Recognition of an HxlR-type helix-turn-helix protein by an antibody Fv

The starting design was an antibody Fv set against several helices and the neighboring loops and strands of an HTH hxlR-type domain-containing protein.

Target sequence: MKKTVTGCSVEEAMHLLGGRWRLLIVSYLVDGPQRFNELRRLMPGISQRMLTLDLRALEEAGLIKRTVYPTVPVKVEYSLTEDGSRLEKVVAVVKEFGLWLKDRDAQAADARDSSPELVI

Starting design: VH: EVQLVESGGGLVQPGGSLRLSCAASGFTISDYEINWVRQAPGKGLEWVGQILPIAEDSTTHYAESVKGRFTISRDDSKNSLYLQMNSLKTEDTAVYYCARLDPPSPPSQDYWGQGTTVTVSS VL: DIVMTQTPLSLSVTPGQPASISCKSSQSLLPYMSRIFFNWVLQKPGQSPQRLIYEASNRDSGVPDRFSGSGSGTDFTLKISRVEAEDVGVYYCMQGGDVWTFGQGTKLEIK

Predicted starting complex, target first:
Amino acid sequence: MKKTVTGCSVEEAMHLLGGRWRLLIVSYLVDGPQRFNELRRLMPGISQRMLTLDLRALEEAGLIKRTVYPTVPVKVEYSLTEDGSRLEKVVAVVKEFGLWLKDRDAQAADARDSSPELVI
Amino acid sequence: EVQLVESGGGLVQPGGSLRLSCAASGFTISDYEINWVRQAPGKGLEWVGQILPIAEDSTTHYAESVKGRFTISRDDSKNSLYLQMNSLKTEDTAVYYCARLDPPSPPSQDYWGQGTTVTVSS
Amino acid sequence: DIVMTQTPLSLSVTPGQPASISCKSSQSLLPYMSRIFFNWVLQKPGQSPQRLIYEASNRDSGVPDRFSGSGSGTDFTLKISRVEAEDVGVYYCMQGGDVWTFGQGTKLEIK
């Protein structure tokens, strides 16, 4: 992938973690190993192609790994690497911001419901 | 050398069954997405279905025209996959190809078998 | 289901002249992470299909540079800058998101 032009560390991180699904995938892997179809079920809007691309990108970046279990049939699980586990703090901060957004939006909806005659 | 070879085609009556094989050499078949594509006489290409790699839980998908009648399976010990075709109709008459498309990275290539012919007629 | 519509369905070209094939999808094919699941496939007489162009504009290994692909959204084009005798065959566009869908094919002949 082409390097960003600003040199900002946020841009560097988003070059890797950008997209609709990558950080969400990581958030599920924080909770433990997952199989491909388990991740698909957790993210109903992701296509098979999208998940394949995002897992490959995260693996190429050294943030996740595949573990092959010699069962019949063979089972493959995805999990965070040591480097990938550094994203646990990033996920936690993003979740905290997401919870704040949900609360803010719920308060805005309650205020609108409490004063239906006022339209601004 | 990467190769795919289809076999198992033949003449079958409507309502009958047939199993096609796709044998892989030069690569491990379970590591790649493999698709079945068919071509009726004098017609264009039509996708039949796929099986995904073991990394993607070997998930199968099918075209609506064959769903419920066709089943894709893979035998890793024989490095082969199969297309089980049940309740065959005359419109299933076609040359059947198996195909592997590599991800877009150099060298970028696809691989197709030579095809095997299925004829469904009374 | 996404429908892929090719025009023309048949094309007769004098050797050395350009050729252009259009493919229109019934739904916009949006890129994901700068990738688009759109290909051009050629089936030469008596042969199995072979991919020419992947991700709308990238040539596969061994494909001559006289072939070029372009387009986005619903409109895609394959161009051959100078048609040669070995270019005879049927050209298919296809999309390969979760399921594959082929166009009807365009038969290219030399006149």

All structures and binding outcomes described here were computed, with no measured affinities behind them. Binder residues are marked HC (heavy chain) or LC (light chain) and numbered sequentially along each chain; unmarked residues belong to the target.

The second HC loop lay against Arg35, Phe36, Asn37, Gln48 and Thr52, reaching as far as Tyr78. The first LC loop covered Trp21, Met50 and Leu53, and the third met Ser47 and Gln48. Both chains converged on Arg49, which formed a salt bridge with HC Glu33. Each variant was built on the best design so far, called the parent, and compared with it.

The first variant combined HC E56V with LC M33Y. HC Glu56 had rested against Phe36 and hydrogen-bonded to Thr52, while LC Met33 touched Gly19. The change was predicted to be strongly destabilizing, and no reliable pose emerged. Valine cannot supply the side-chain hydrogen bond, and tyrosine may have crowded the target loop, so either could have been responsible.

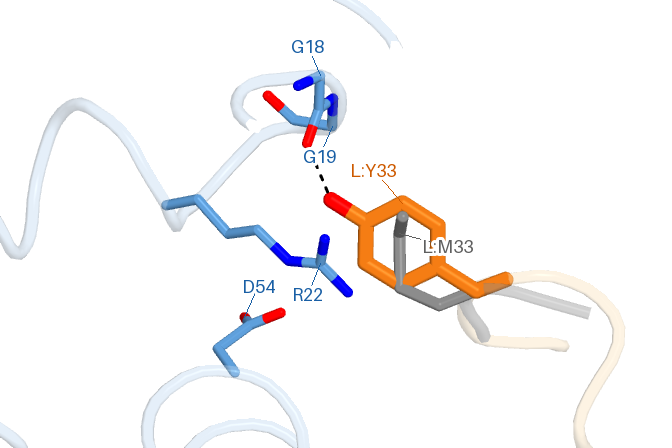
LC M33Y is shown near Gly18, Gly19, Arg22 and Asp54, with the old side chain gray, the new one orange and target residues blue. Here and below, any dashes link polar atoms that lie close in one sampled model; the text follows the consensus of the predictions, so the two can differ.

LC Y32M replaced a ring that lay against Trp21 and Met50 and hydrogen-bonded to Asp54. Carrying this mutation, the modelled complex appeared far less stable than the parent. The binder could not be placed with confidence, suggesting that a flexible thioether was a poor substitute for a flat ring with a polar tip.

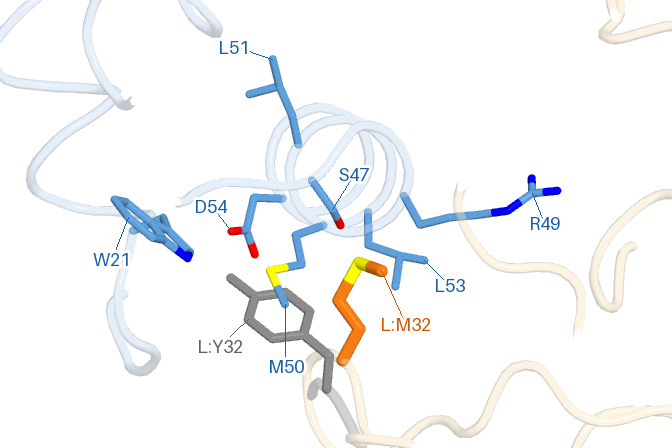
LC Y32M is overlaid on the parent's pose near Trp21, Met50, Leu53 and Asp54.

HC A55T/E56P altered an alanine that touched Arg66 and bonded through its backbone to Tyr78, along with the glutamate at Phe36 and Thr52. In the prediction, this looked like a long step backward, with no dependable pose. Proline removes a polar side chain and may have distorted the loop, though threonine could also have contributed.

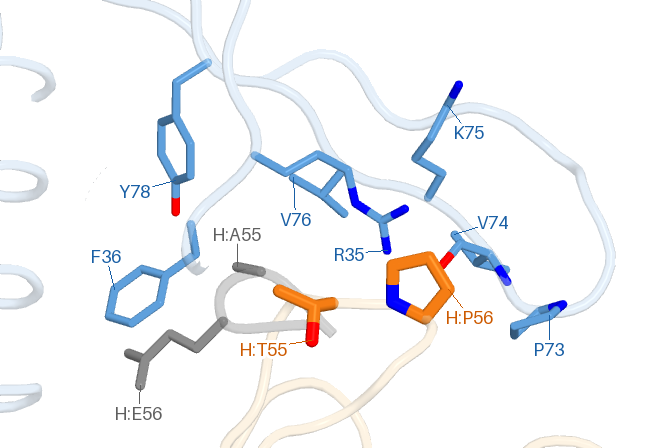
HC A55T/E56P is overlaid on the parent's pose near Phe36, Val74, Val76 and Tyr78.

HC Q50Y enlarged a second-loop residue that only grazed Gln48. The computed verdict was stabilizing, and the variant became the parent. HC Tyr50 hydrogen-bonded to Gln48, perhaps thanks to its longer reach, although contacts elsewhere with Val76, Arg56 and Arg49 were lost.

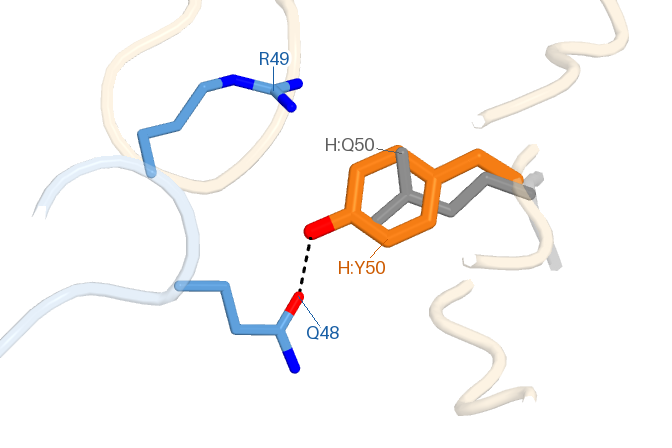
HC Q50Y is shown with Gln48 and Arg49.

LC R35W/D98S replaced an arginine lying on Leu53 and an aspartate that touched Ser47 and bonded to the Gln48 backbone. With both mutations, the predicted complex appeared much less stable and had no well-defined pose. The bulky indole or the shorter reach of serine could have been the cause.

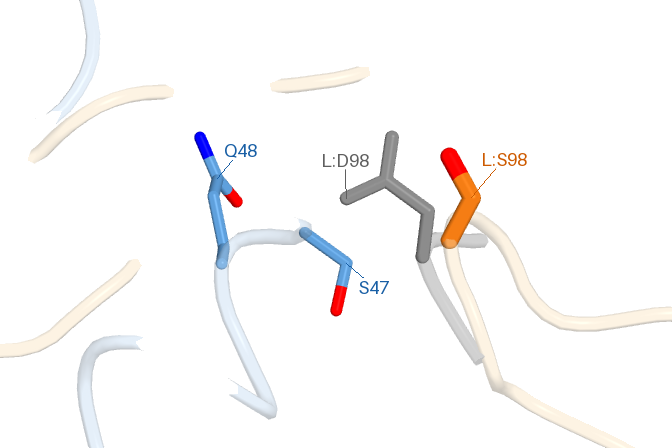
LC D98S is overlaid on the parent's pose beside Ser47 and Gln48.

LC G96P changed a third-loop glycine whose backbone bonded to Arg49. The modelled mutant looked like an improvement and was carried forward. The bond persisted, while HC Pro103 regained Arg56, HC Asp57 bonded to the Phe36 backbone, and LC Tyr32 replaced LC Phe37 against Leu53. Proline may have stiffened the loop in a shape already suited to the target.

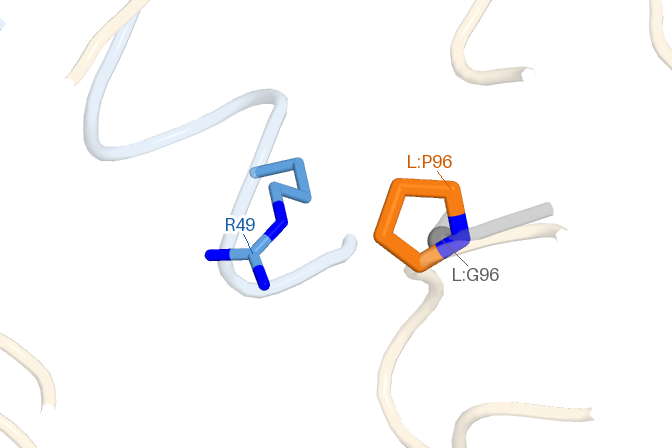
LC G96P is shown beside Arg49.

HC A55S was paired with LC G97D. The alanine's backbone had bonded to Tyr78, and the glycine had no lasting contact. The pair was predicted to stabilize binding and entered the parent. HC Ser55 kept the backbone bond, while LC Asp97 settled against Arg49 and hydrogen-bonded to its backbone and to Ser47; HC Ile54 left Val74. The new polar contacts offer a plausible explanation, but neither mutation was tested alone.

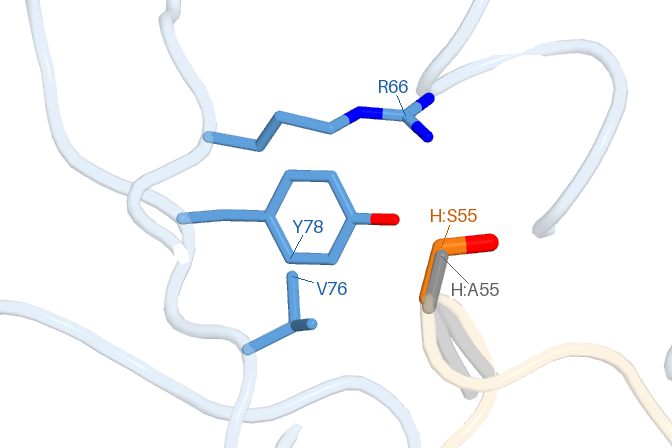
HC A55S is shown with Arg66, Val76 and Tyr78.

LC D98N removed the charge from an aspartate that now formed a salt bridge with Arg40, besides meeting Ser47 and the Gln48 backbone. Carrying asparagine, the computed complex appeared about as stable as the parent, which was retained. The amide hydrogen-bonded to Arg40 and preserved the other contacts, so shape and hydrogen bonding seemed to matter more here than negative charge.

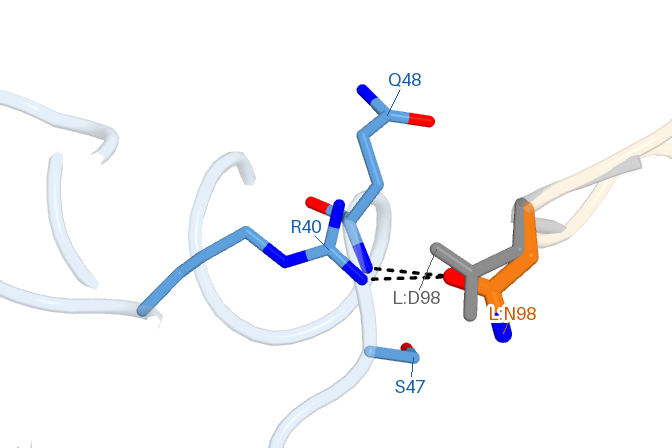
LC D98N is shown with Arg40, Ser47 and Gln48.

HC T59H with LC D98G changed the same aspartate and a threonine bonded to Asn37. This looked like a large setback for predicted binding. HC His59 merely brushed Asn37 and Arg40, and LC Gly98 scarcely reached Gln48. The loss of polar bonds at both sites probably outweighed new packing elsewhere.

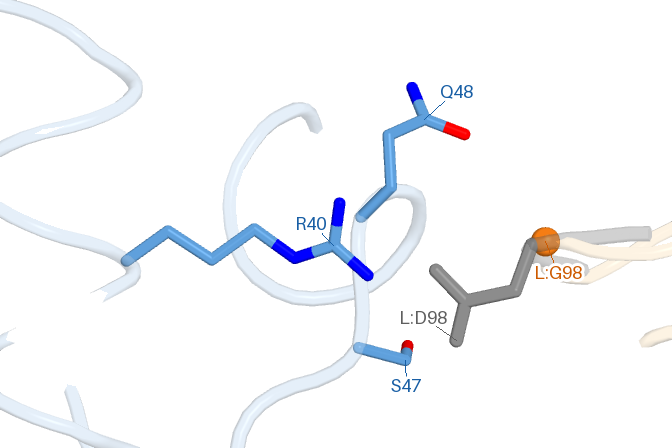
LC D98G is shown with Arg40, Ser47 and Gln48.

LC D98K reversed the charge facing Arg40, Ser47 and Gln48. The predicted effect was destabilizing. Lysine kept only the Ser47 contact, and neighboring LC Asp97 lost its hold on Arg49, although HC Ser55 gained a bond to Arg66. A long, positive side chain was probably ill suited to a site flanked by arginines.

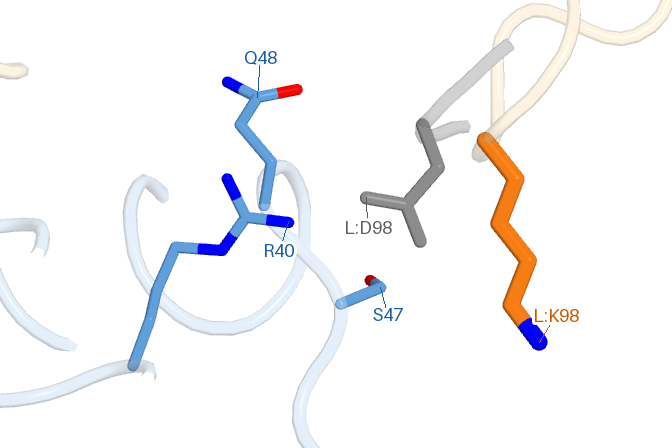
LC D98K is shown with Arg40, Ser47 and Gln48.

HC D57I was combined with LC S34Y. HC Asp57 had formed a salt bridge with Arg35 and bonded to the backbone of Phe36 and Asn37, whereas LC Ser34 had no regular partner. The modelled complex appeared far less stable than the parent, and its pose was uncertain. Isoleucine cannot make those polar interactions, a likely cost, though the added tyrosine could not be excluded.

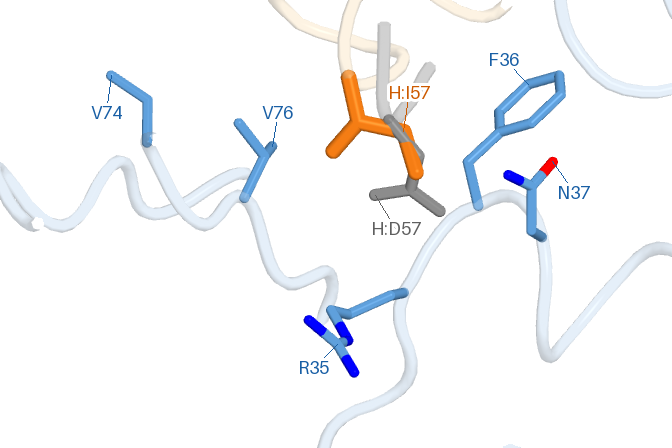
HC D57I is shown near Arg35, Phe36 and Asn37.

HC P103E with LC F37L replaced a third-loop proline touching Arg56 and a ring resting on Arg49 and Met50. By prediction, the mutant was a step backward. HC Glu103 formed salt bridges with Arg49 and Arg56, but LC Leu37 did not reach Met50, LC Met33 left Leu53, and LC Asp97 disengaged from Arg49. The new ion pairs, which must pay for shedding water, apparently did not offset those losses.

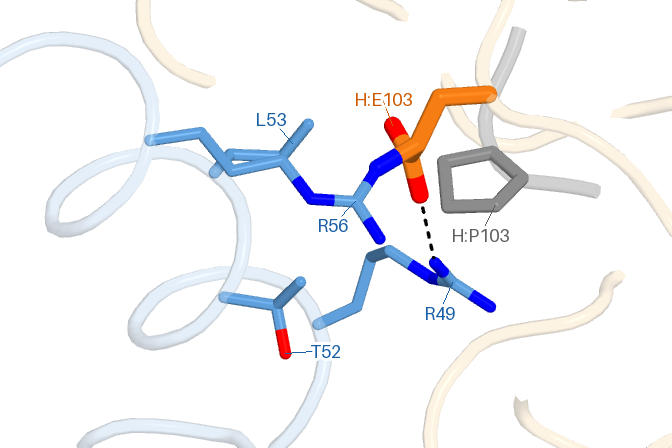
HC P103E is shown with Arg49, Thr52, Leu53 and Arg56.

HC D57T changed only the aspartate held by Arg35 and the backbone of Phe36 and Asn37. The computed verdict was strongly destabilizing. Threonine still touched Arg35 and hydrogen-bonded to Asn37, but the salt bridge and backbone bonds disappeared. The site seemed to call for a carboxylate, which can pair with arginine while accepting bonds from backbone amides.

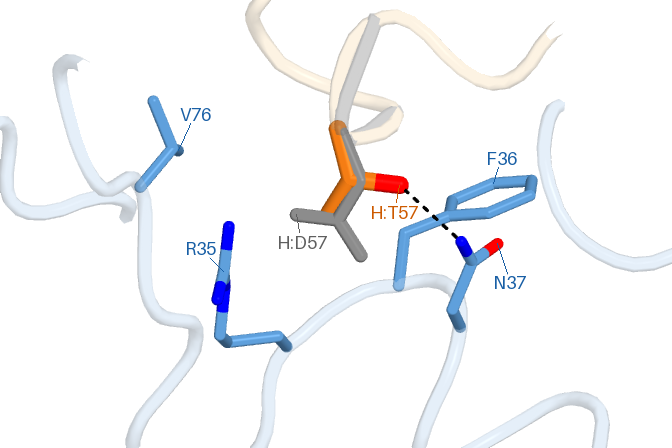
HC D57T is shown with Arg35, Phe36, Asn37 and Val76.

LC M33D/D98T altered a methionine that now lay against Gly18, Gly19, Arg22 and Leu53, and the aspartate spanning Arg40, Ser47 and Gln48. Carrying both mutations, the predicted complex appeared much less stable. No trustworthy pose was obtained, but placing a charge at a packing site and shortening the reach toward Arg40 could each have hurt.

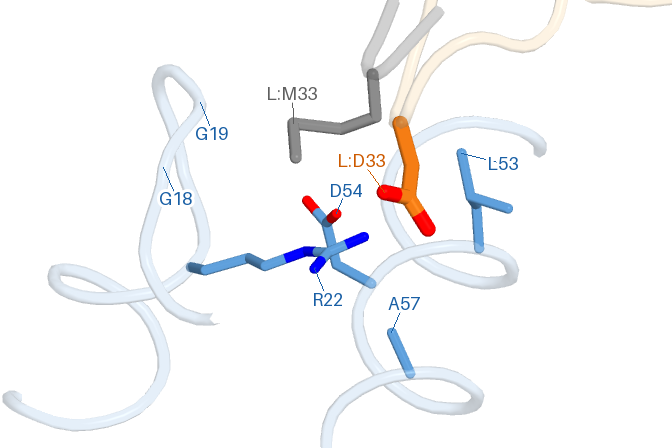
LC M33D is overlaid on the parent's pose near Gly18, Gly19, Arg22 and Leu53.

LC Y32T/F37A removed rings that together covered Trp21, Arg49, Met50, Leu53 and Asp54. The model indicated a severe setback and gave no settled pose. Such small side chains probably could not cover this helical surface or preserve the bond to Asp54.

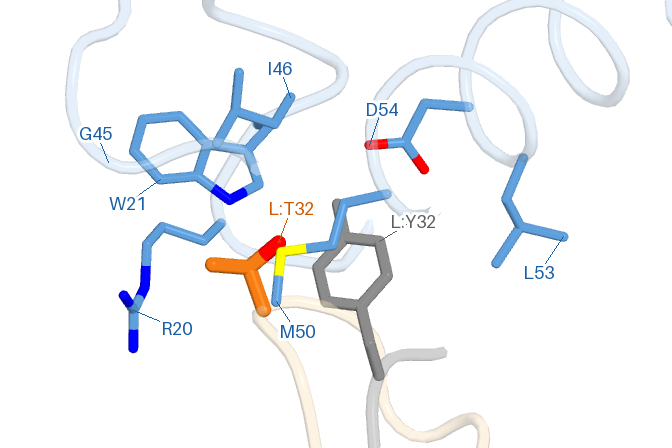
LC Y32T is overlaid on the parent's pose near Trp21, Met50, Leu53 and Asp54.

HC L52R/D57L changed a leucine resting on Gln48 and the aspartate paired with Arg35. The pair was predicted to be strongly destabilizing, and the binder's placement was unresolved. Loss of the carboxylate would fit the other replacements of HC Asp57, while an extra arginine near this basic surface may have added repulsion.

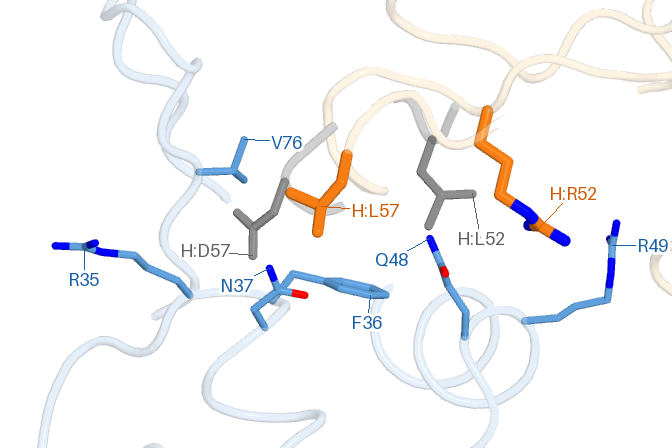
HC L52R/D57L is shown near Arg35, Asn37, Gln48 and Arg49.

HC Y50Q/P103I reverted a tyrosine that by now only skimmed Gln48 and replaced the proline at Arg56. With these mutations, the modelled complex appeared more stable than the parent, and both were kept. HC Gln50 made no persistent contact, whereas HC Ile103 nestled against Arg49, Thr52 and Leu53. LC Phe37 regained Leu53 as LC Met33 left it, and LC Pro96 closed against Arg49. Better nonpolar packing was a likely reason, although the isoleucine was never tested alone.

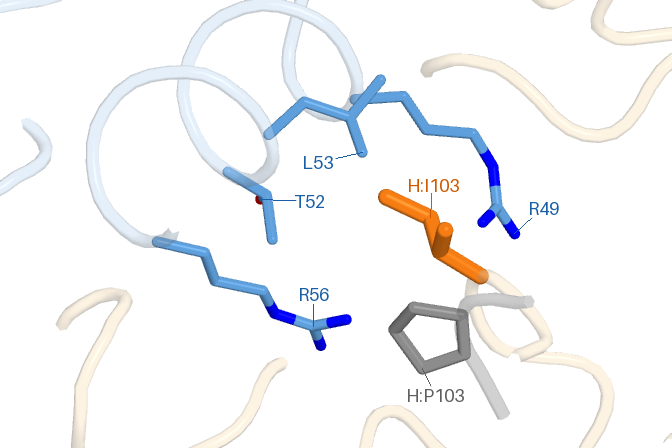
HC P103I is shown with Arg49, Thr52, Leu53 and Arg56.

This variant was the best of the series. It differed from the start by HC A55S/P103I and LC G96P/G97D, had a confidently modelled interface, and ranked far above the start in predicted binding.

Final design: VH: EVQLVESGGGLVQPGGSLRLSCAASGFTISDYEINWVRQAPGKGLEWVGQILPISEDSTTHYAESVKGRFTISRDDSKNSLYLQMNSLKTEDTAVYYCARLDIPSPPSQDYWGQGTTVTVSS VL: DIVMTQTPLSLSVTPGQPASISCKSSQSLLPYMSRIFFNWVLQKPGQSPQRLIYEASNRDSGVPDRFSGSGSGTDFTLKISRVEAEDVGVYYCMQPDDVWTFGQGTKLEIK

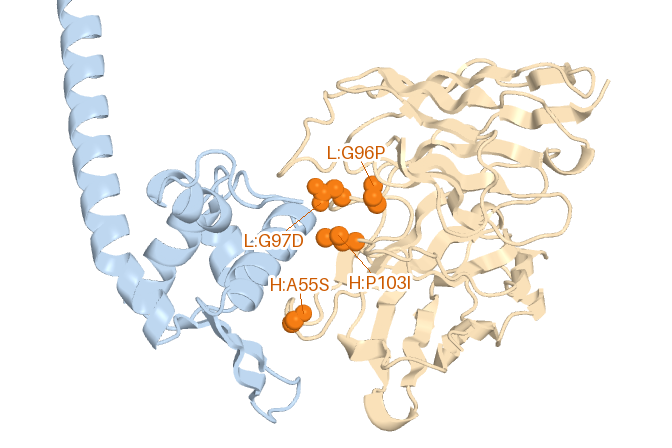
The whole final complex is shown with the target pale blue, the binder pale orange and side chains that differ from the start as orange spheres.

Against this target, the predictions favored well-placed polar partners for the arginines and the nearby backbone. These were aspartate at HC 57 for Arg35 and aspartate or asparagine at LC 98 for Arg40 and Gln48. Arg49 was best surrounded by HC Glu33, which was never varied, LC Pro96 and LC Asp97, the last introduced together with HC Ser55. Along the helical surface, the predictions favored tyrosine at LC 32 and, on the weaker evidence of paired mutations, phenylalanine at LC 37 and isoleucine at HC 103, with hydrogen bonds retained from HC Glu56 and HC Thr59. They disfavored removing the HC 57 carboxylate, putting a positive charge at LC 98, or stripping the first LC loop of its aromatic rings, and added salt bridges were no guarantee of better predicted binding when packing was lost.